Scientist: The target is a YCII-related domain-containing protein, with this sequence: MLFMLRFYDKPDTFALRQRLLPAHLAWLESRKQSIKLAGSLRAEPDGNPDGACWLVEAENFAGAERCYLDDPFWVEGMRERVEVRSLSKAFDGKVEV

The starting nanobody, numbered sequentially along its chain, is: EVQLVESGGGLVQPGGSLRLSCAASGYTGVFYLMGWYRQAPGKGREFVAAILSDGNPFYADSVKGRFTISRDNSKNTVYLQMNSLRAEDTAVYYCAARSSSGTGRHYWGQGTQVTVSS

Co-folded model of the target and the binder:
Amino acid sequence: MLFMLRFYDKPDTFALRQRLLPAHLAWLESRKQSIKLAGSLRAEPDGNPDGACWLVEAENFAGAERCYLDDPFWVEGMRERVEVRSLSKAFDGKVEV
Amino acid sequence: EVQLVESGGGLVQPGGSLRLSCAASGYTGVFYLMGWYRQAPGKGREFVAAILSDGNPFYADSVKGRFTISRDNSKNTVYLQMNSLRAEDTAVYYCAARSSSGTGRHYWGQGTQVTVSS
Repeated sequence: MLFMLRFYDKPDTFALRQRLLPAHLAWLESRKQSIKLAGSLRAEPDGNPDGACWLVEAENFAGAERCYLDDPFWVEGMRERVEVRSLSKAFDGKVEV
Repeated sequence: EVQLVESGGGLVQPGGSLRLSCAASGYTGVFYLMGWYRQAPGKGREFVAAILSDGNPFYADSVKGRFTISRDNSKNTVYLQMNSLRAEDTAVYYCAARSSSGTGRHYWGQGTQVTVSS
């Protein structure tokens, strides 16, 4: 099943984010079997990130909740909250981005 | 305001056991997810264990078979039974909780020290 995870970052965390970023990217690489897409979100394309959007393949909601618990960004408290939703594709084919 | 307060830390010999507790106050519902993280000196914080409101637990690989997480929803309290403790388990242990599955905020406790030493 597919899930969408929407992370909201705490304000004034860009310096923390940059310190954690190498570990976060290495962590994401090790999870690319389940975390099919991970991207940072910005109010403006040139601005600092203020959150993230992930597409996650998991068996159920419990699996979707498990997938971020050991992310450096999460464990170090950079994320203020997360929304978890099941996601249905509008079309059955593979999606290239 | 939501507060998470850890207790049960201390000094223990290798192979020993400790039971951590974390009580929440200032929240009227049942937390969807409660859990434990730890930070050893000079290291980043790492995930230890978490448990959903329905009792479904998750563990880091490093603690599976040695640690057991449980919760009492009527008290908004989460527990961590730590058995077969090793020197590498020495850390400050932090309680964490997430309020709802949809839009829940994530809260942190202040931490309790666990020291595993001869």

Colleague: Every structure and binding outcome here is a prediction from modelling, not a measurement.

Scientist: The first candidate combines L33M in CDR1 with S101N and H106S in CDR3. L33 grazes the target's E65, Y68 and L69, and S101 grazes E65 and V84. H106 rests against W74 and shares a backbone hydrogen bond with E80. What happens?

Colleague: Predicted binding is stronger, and this becomes the incumbent. M33 settles against the target's E65 and L69. N101 lies against V84 and hydrogen-bonds to its backbone, while its own backbone bonds to R85. S106 keeps the histidine's contacts and adds bonds to the backbone of R79 and E80, although the binder's T103 loses its packing with E83. The extra hydrogen bonds and closer packing probably help, but no single substitution can take the credit.

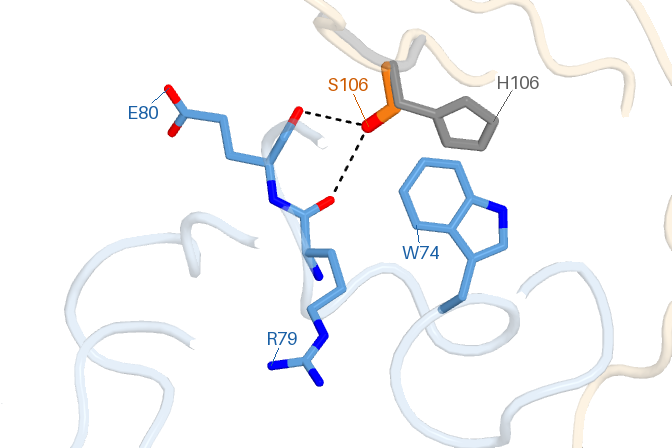
H106S beside the target's W74, R79 and E80, with the old side chain gray, the new one orange and target residues blue. In every panel, a dashed line is a polar contact in that particular model; the text counts only contacts that most of the models share.

Scientist: What about R98M in CDR3? The arginine forms a salt bridge with the target's E65 and leans on W74 and V82.

Colleague: Predicted binding is much weaker, with no reliable placement of the binder. Methionine retains a long, greasy chain but has no charge, which suggests that the salt bridge is an anchor.

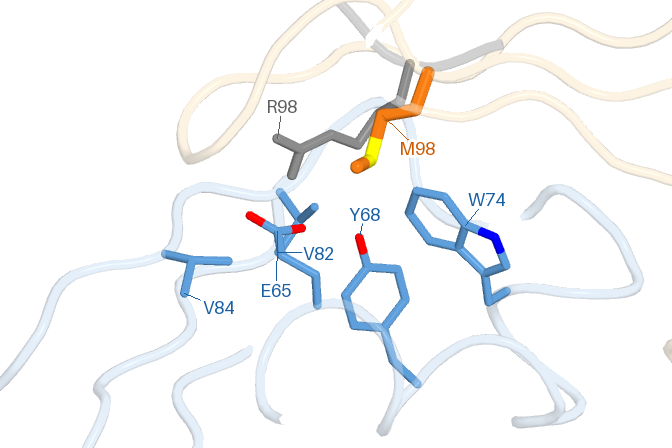
R98M with the target's E65, Y68, W74, V82 and V84.

Scientist: And Y32N in CDR1, where the tyrosine lies against the target's E65?

Colleague: That is expected to hurt badly. N32 hardly reaches E65, and the binder's F47 loses its packing with R66, although Y37 gains a bond to the L69 backbone and L52 meets E65. Asparagine is probably too short to engage the glutamate.

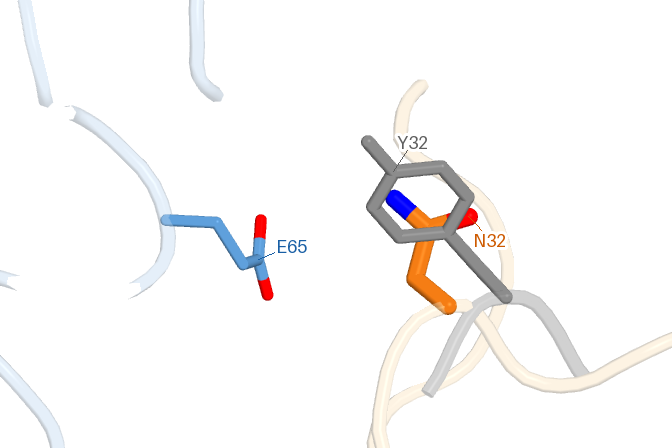
Y32N with the target's E65.

Scientist: Take L52Y and F58T in CDR2, with G104L in CDR3. L52 touches the target's A62, F58 covers A62, R66 and L69, and G104 pairs backbone to backbone with V82.

Colleague: Predicted binding is far weaker, and the complex has no dependable arrangement. Threonine gives up a broad ring against the target's helical surface, while tyrosine and leucine add bulk where space may be tight. Any of them could be responsible.

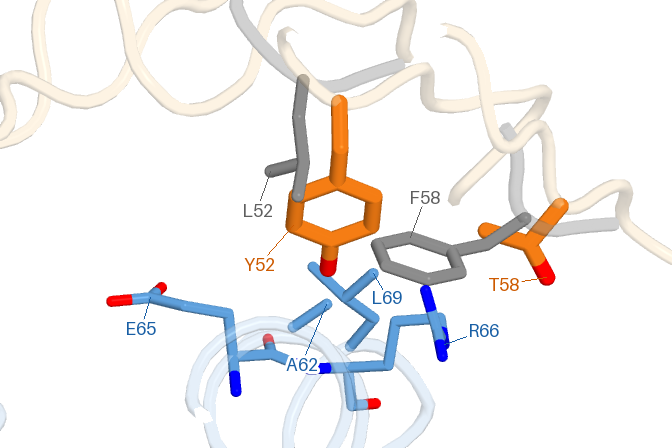
F58T and L52Y with the target's A62, E65, R66 and L69.

Scientist: How does Y59F fare? This CDR2 tyrosine only brushes the target's R66.

Colleague: Predicted binding is about the same, so the incumbent stays. F59 hydrogen-bonds to R66 through its backbone, and the tyrosine's hydroxyl appears dispensable.

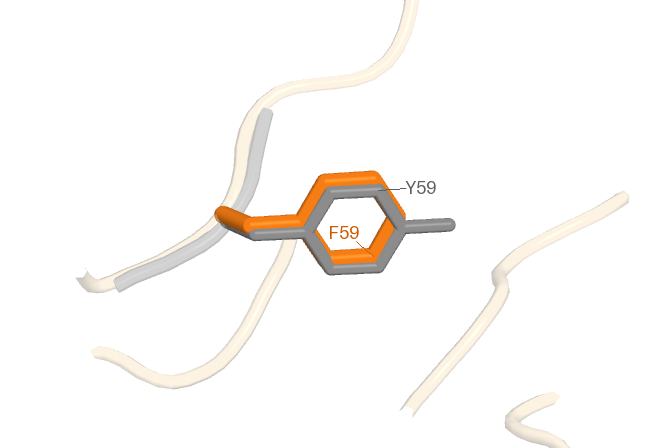
Y59F, with no target residue close enough to draw.

Scientist: And Y59D, replacing that same light touch on the target's R66?

Colleague: It is expected to hurt. D59 still only skims R66 and forms no salt bridge. The contacts don't explain the decline, though the ring may support the binder's own structure.

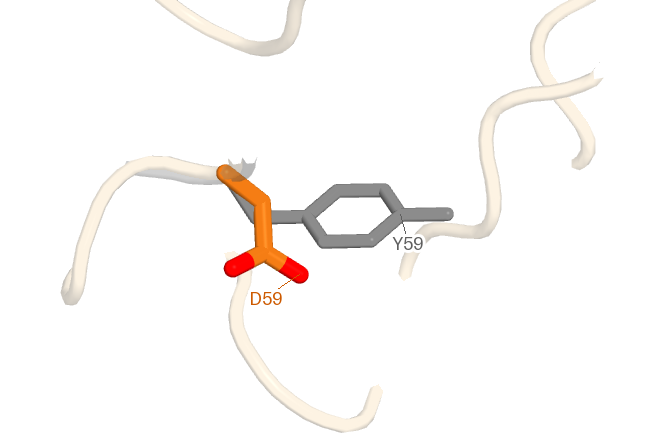
Y59D, with no target residue near enough to show.

Scientist: What does Y59P do at this position on the edge of the target's R66?

Colleague: Predicted binding is weaker. P59 has no lasting contact with the target, and the binder's F47 slips off R66, though Y37 gains a bond to the L69 backbone. Since phenylalanine is tolerated and both aspartate and proline cost something, an aromatic ring may help hold this region in shape.

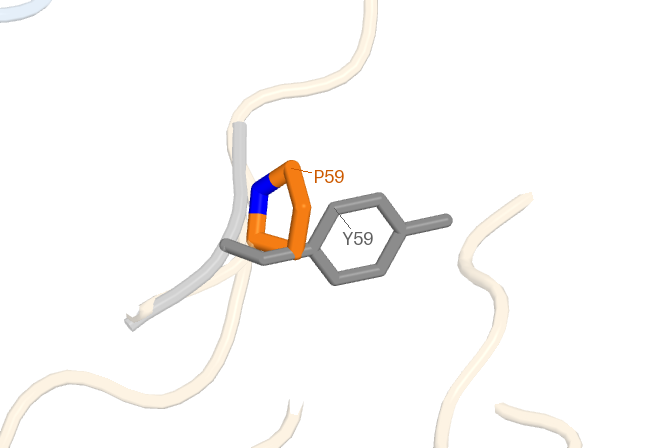
Y59P, with no target residue within drawing range.

Scientist: Consider S106D. The serine touches the target's W74 and hydrogen-bonds to the backbone of R79 and E80.

Colleague: Predicted binding is much weaker, and no trustworthy complex emerges. A likely reason is that aspartate brings a negative charge up to backbone carbonyls and the acidic E80.

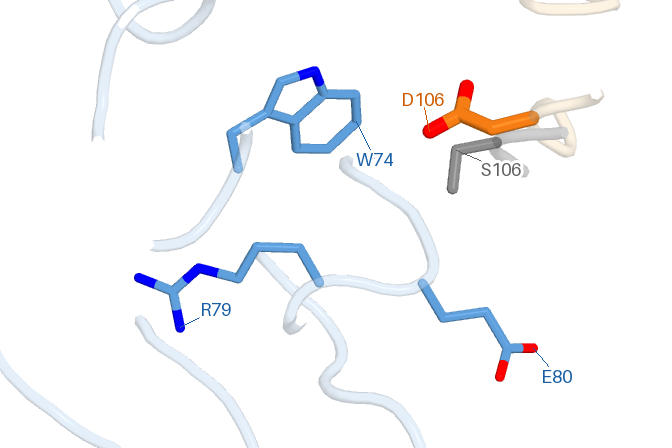
S106D with the target's W74, R79 and E80.

Scientist: Suppose Y32R, R98S and G104A come together. Y32 lies against the target's E65, R98 bridges to E65 and touches W74 and V82, and G104 pairs with the V82 backbone.

Colleague: The combination is expected to hurt severely, and the binder's position is uncertain. Losing R98 could be enough, given R98M, so this says little about the other substitutions individually.

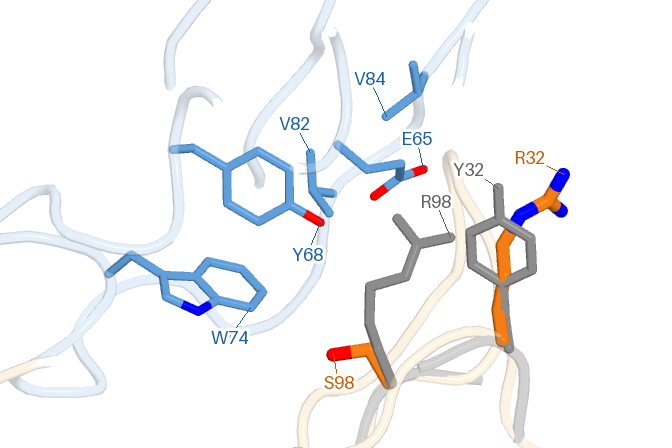
R98S and Y32R, laid onto the earlier design's pose, with the target's E65, Y68, W74, V82 and V84.

Scientist: What about S106N, again replacing the serine that meets the target's W74, R79 and E80?

Colleague: Predicted binding is essentially unchanged, and the incumbent holds. N106 keeps the W74 contact and the backbone pairing with E80, but not the serine's additional bonds. The binder's Y32 gains a hydrogen bond to E65, while R98 loses its packing with W74 and G104 its bond to V82. Asparagine is about the size of aspartate, so this points to charge as the trouble with S106D.

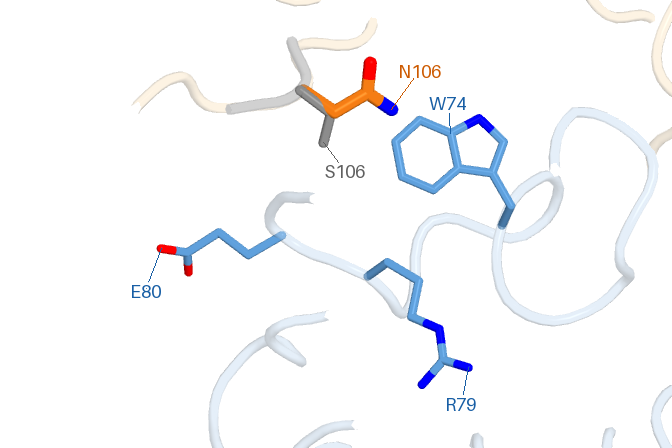
S106N with the target's W74, R79 and E80.

Scientist: Another candidate has N56D, N101S and S106H. N56, in CDR2, grazes the target's A62. N101 engages V84 and R85, and S106 engages W74, R79 and E80.

Colleague: Predicted binding is far weaker. D56 still only grazes A62, S101 makes no consistent contact, and H106 keeps just the W74 contact and E80 backbone pairing. The binder's F47 loses R66 and G104 loses its V82 bond, while Y37 gains a bond to L69 and T103 regains E83. Restoring two starting residues seems to loosen CDR3's hold on the target's strand, but N56D may contribute too.

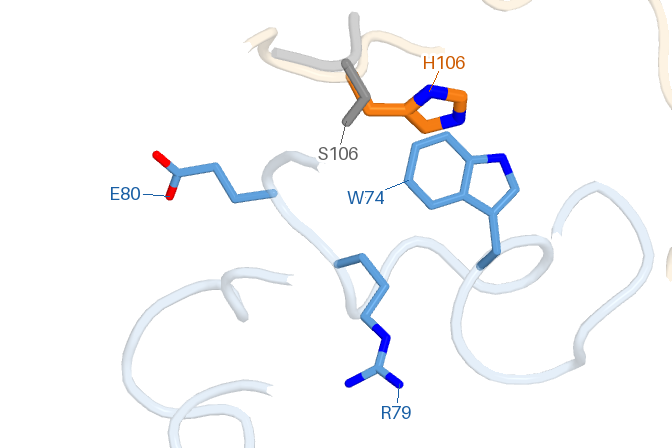
S106H with the target's W74, R79 and E80.

Scientist: And N101P alone? The asparagine lies against the target's V84 and hydrogen-bonds with the V84 backbone and R85.

Colleague: It is expected to hurt a great deal. P101 merely skims V82, E83 and R85, and those bonds disappear. Proline has neither a side-chain amide nor a backbone NH, and its rigidity probably keeps the loop from following the strand.

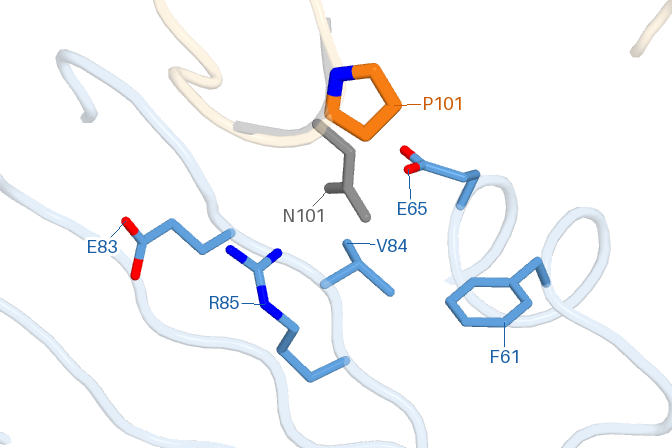
N101P with the target's F61, E65, E83, V84 and R85.

Scientist: How about Y32E, M33R and R98Y? All three current residues contact the target's E65, with M33 also touching L69, and R98 touching W74 and V82.

Colleague: Predicted binding is much weaker, with no credible docking. The candidate removes the R98 salt bridge, puts an acid near E65 and sets a charge beside the hydrophobic L69. Each is a plausible cause, and they cannot be separated here.

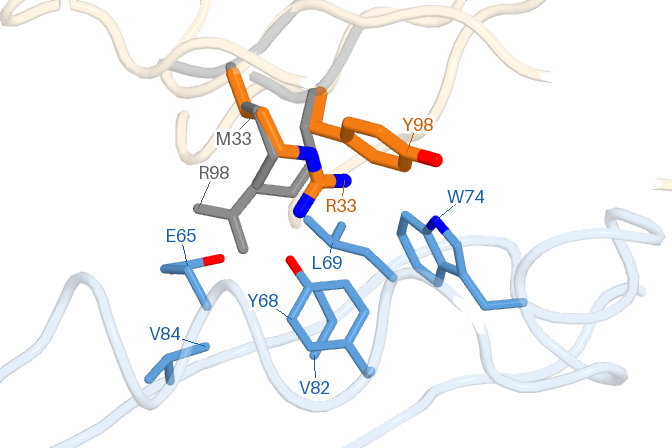
R98Y and M33R, laid onto the earlier design's pose, with the target's E65, Y68, L69, W74, V82 and V84.

Scientist: What does G104V do by itself? The glycine's backbone bonds to that of the target's V82.

Colleague: Predicted binding becomes far weaker. V104 only brushes E80, R81 and V82, and the bond is gone. The binder's S106 loses its R79 bond and E80 backbone pairing, and W108 leaves V75, although Y37 gains a bond to L69. Glycine's small size and flexibility probably let the loop lie close to the strand, which fits the poor showing of the combinations containing leucine or alanine here.

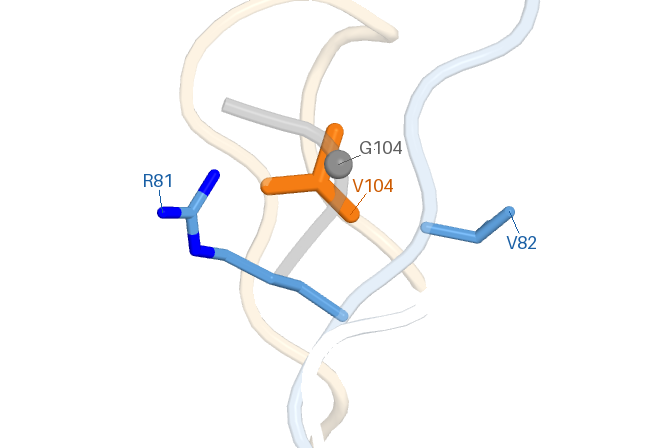
G104V with the target's R81 and V82.

Scientist: Next door is T103V. That threonine makes only glancing contact with the target's R81 and V82.

Colleague: This is expected to hurt heavily, leaving the binding geometry unresolved. Such faint contacts don't explain it. Valine has nearly the same shape, so the threonine's hydroxyl may help organize CDR3.

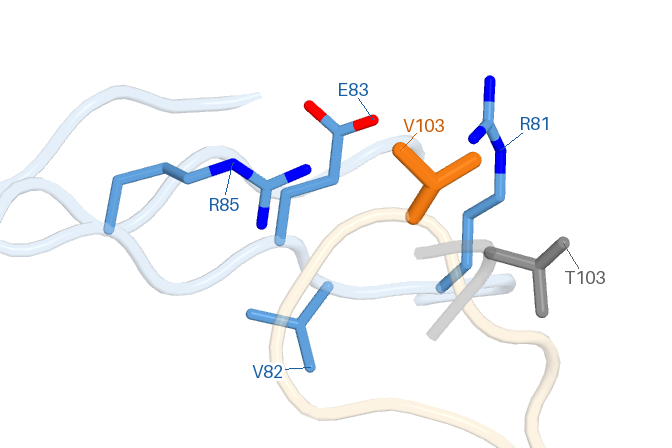
T103V, laid onto the earlier design's pose, with the target's R81, V82, E83 and R85.

Scientist: And Y32R alone, replacing the ring that rests against the target's E65?

Colleague: Predicted binding is stronger, making this the new incumbent. R32 keeps the contact and adds a salt bridge to E65. The binder's Y37 gains a bond to the L69 backbone, and N101 pairs backbone to backbone with V84. Arginine seems to supply the reach that asparagine lacks, along with a complementary charge. The two earlier combinations that change position 32 also remove R98, which could mask any benefit.

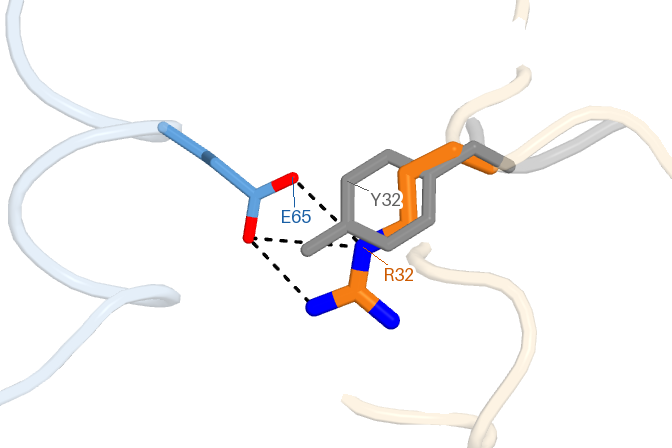
Y32R with the target's E65.

Scientist: With R32 in place, what about S106Q? The serine still touches the target's W74 and bonds to the backbone of R79 and E80.

Colleague: It is expected to help, and it becomes the incumbent. Q106 keeps the W74 contact and E80 backbone pairing but drops the serine's additional bonds. The binder's Y37 also loses its L69 bond, and R98 its packing with V82. The contacts don't account for the gain, though a longer, flexible, neutral side chain may fit better against W74.

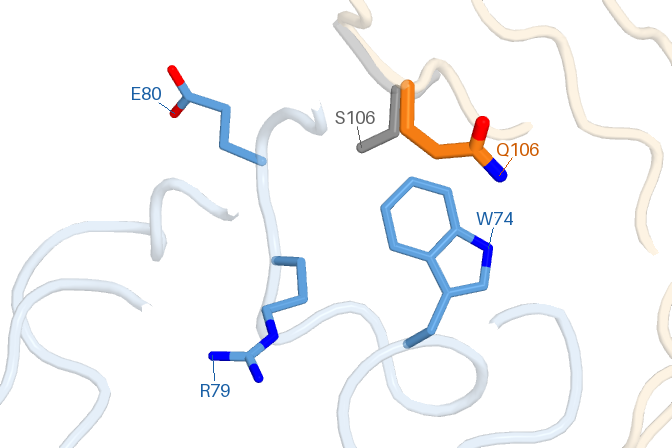
S106Q with the target's W74, R79 and E80.

Scientist: Which design is best overall?

Colleague: That one, carrying Y32R, L33M, S101N and H106Q relative to the start. Its predicted binding is much stronger than the starting design's, and its interface is modelled with confidence. Its sequence is: EVQLVESGGGLVQPGGSLRLSCAASGYTGVFRMMGWYRQAPGKGREFVAAILSDGNPFYADSVKGRFTISRDNSKNTVYLQMNSLRAEDTAVYYCAARSSNGTGRQYWGQGTQVTVSS

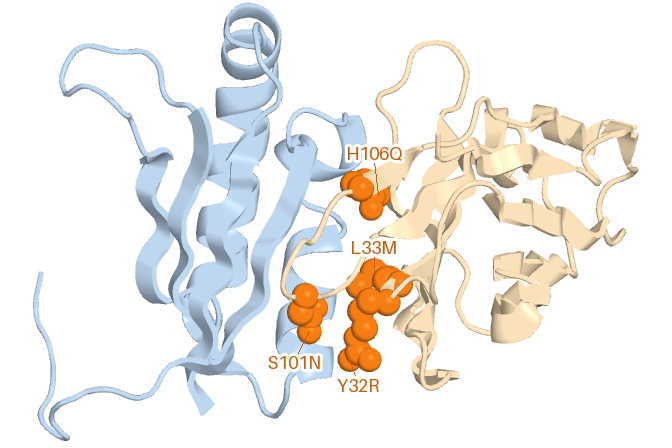
The whole final complex, with the target pale blue, the binder pale orange and side chains that differ from the start as orange spheres.

Scientist: So what does this target want from a binder?

Colleague: The predictions favor positive charge around the target's E65, with salt bridges from the binder's R32 and R98 and a hydrogen bond from N101. R98 also reaches Y68 and W74.

They also favor a CDR3 that follows the target's strand, with N101, G104 and Q106 pairing backbone to backbone with V84, V82 and E80. That means keeping glycine at 104, threonine at 103 and a neutral polar residue such as glutamine at 106.

Over the helical surface, the binder's hydrophobic M33, F47, L52 and F58 cover the patch around A62, R66 and L69, while Y37, R45 and W108 hold the region around W74 and V75. None of these is tested alone, so their individual importance is less certain.

The predictions argue against removing R98, shortening position 32 to asparagine, or placing proline at 101, valine at 103 or 104, or aspartate at 106. They also favor an aromatic residue at 59, even though it has so little contact with the target.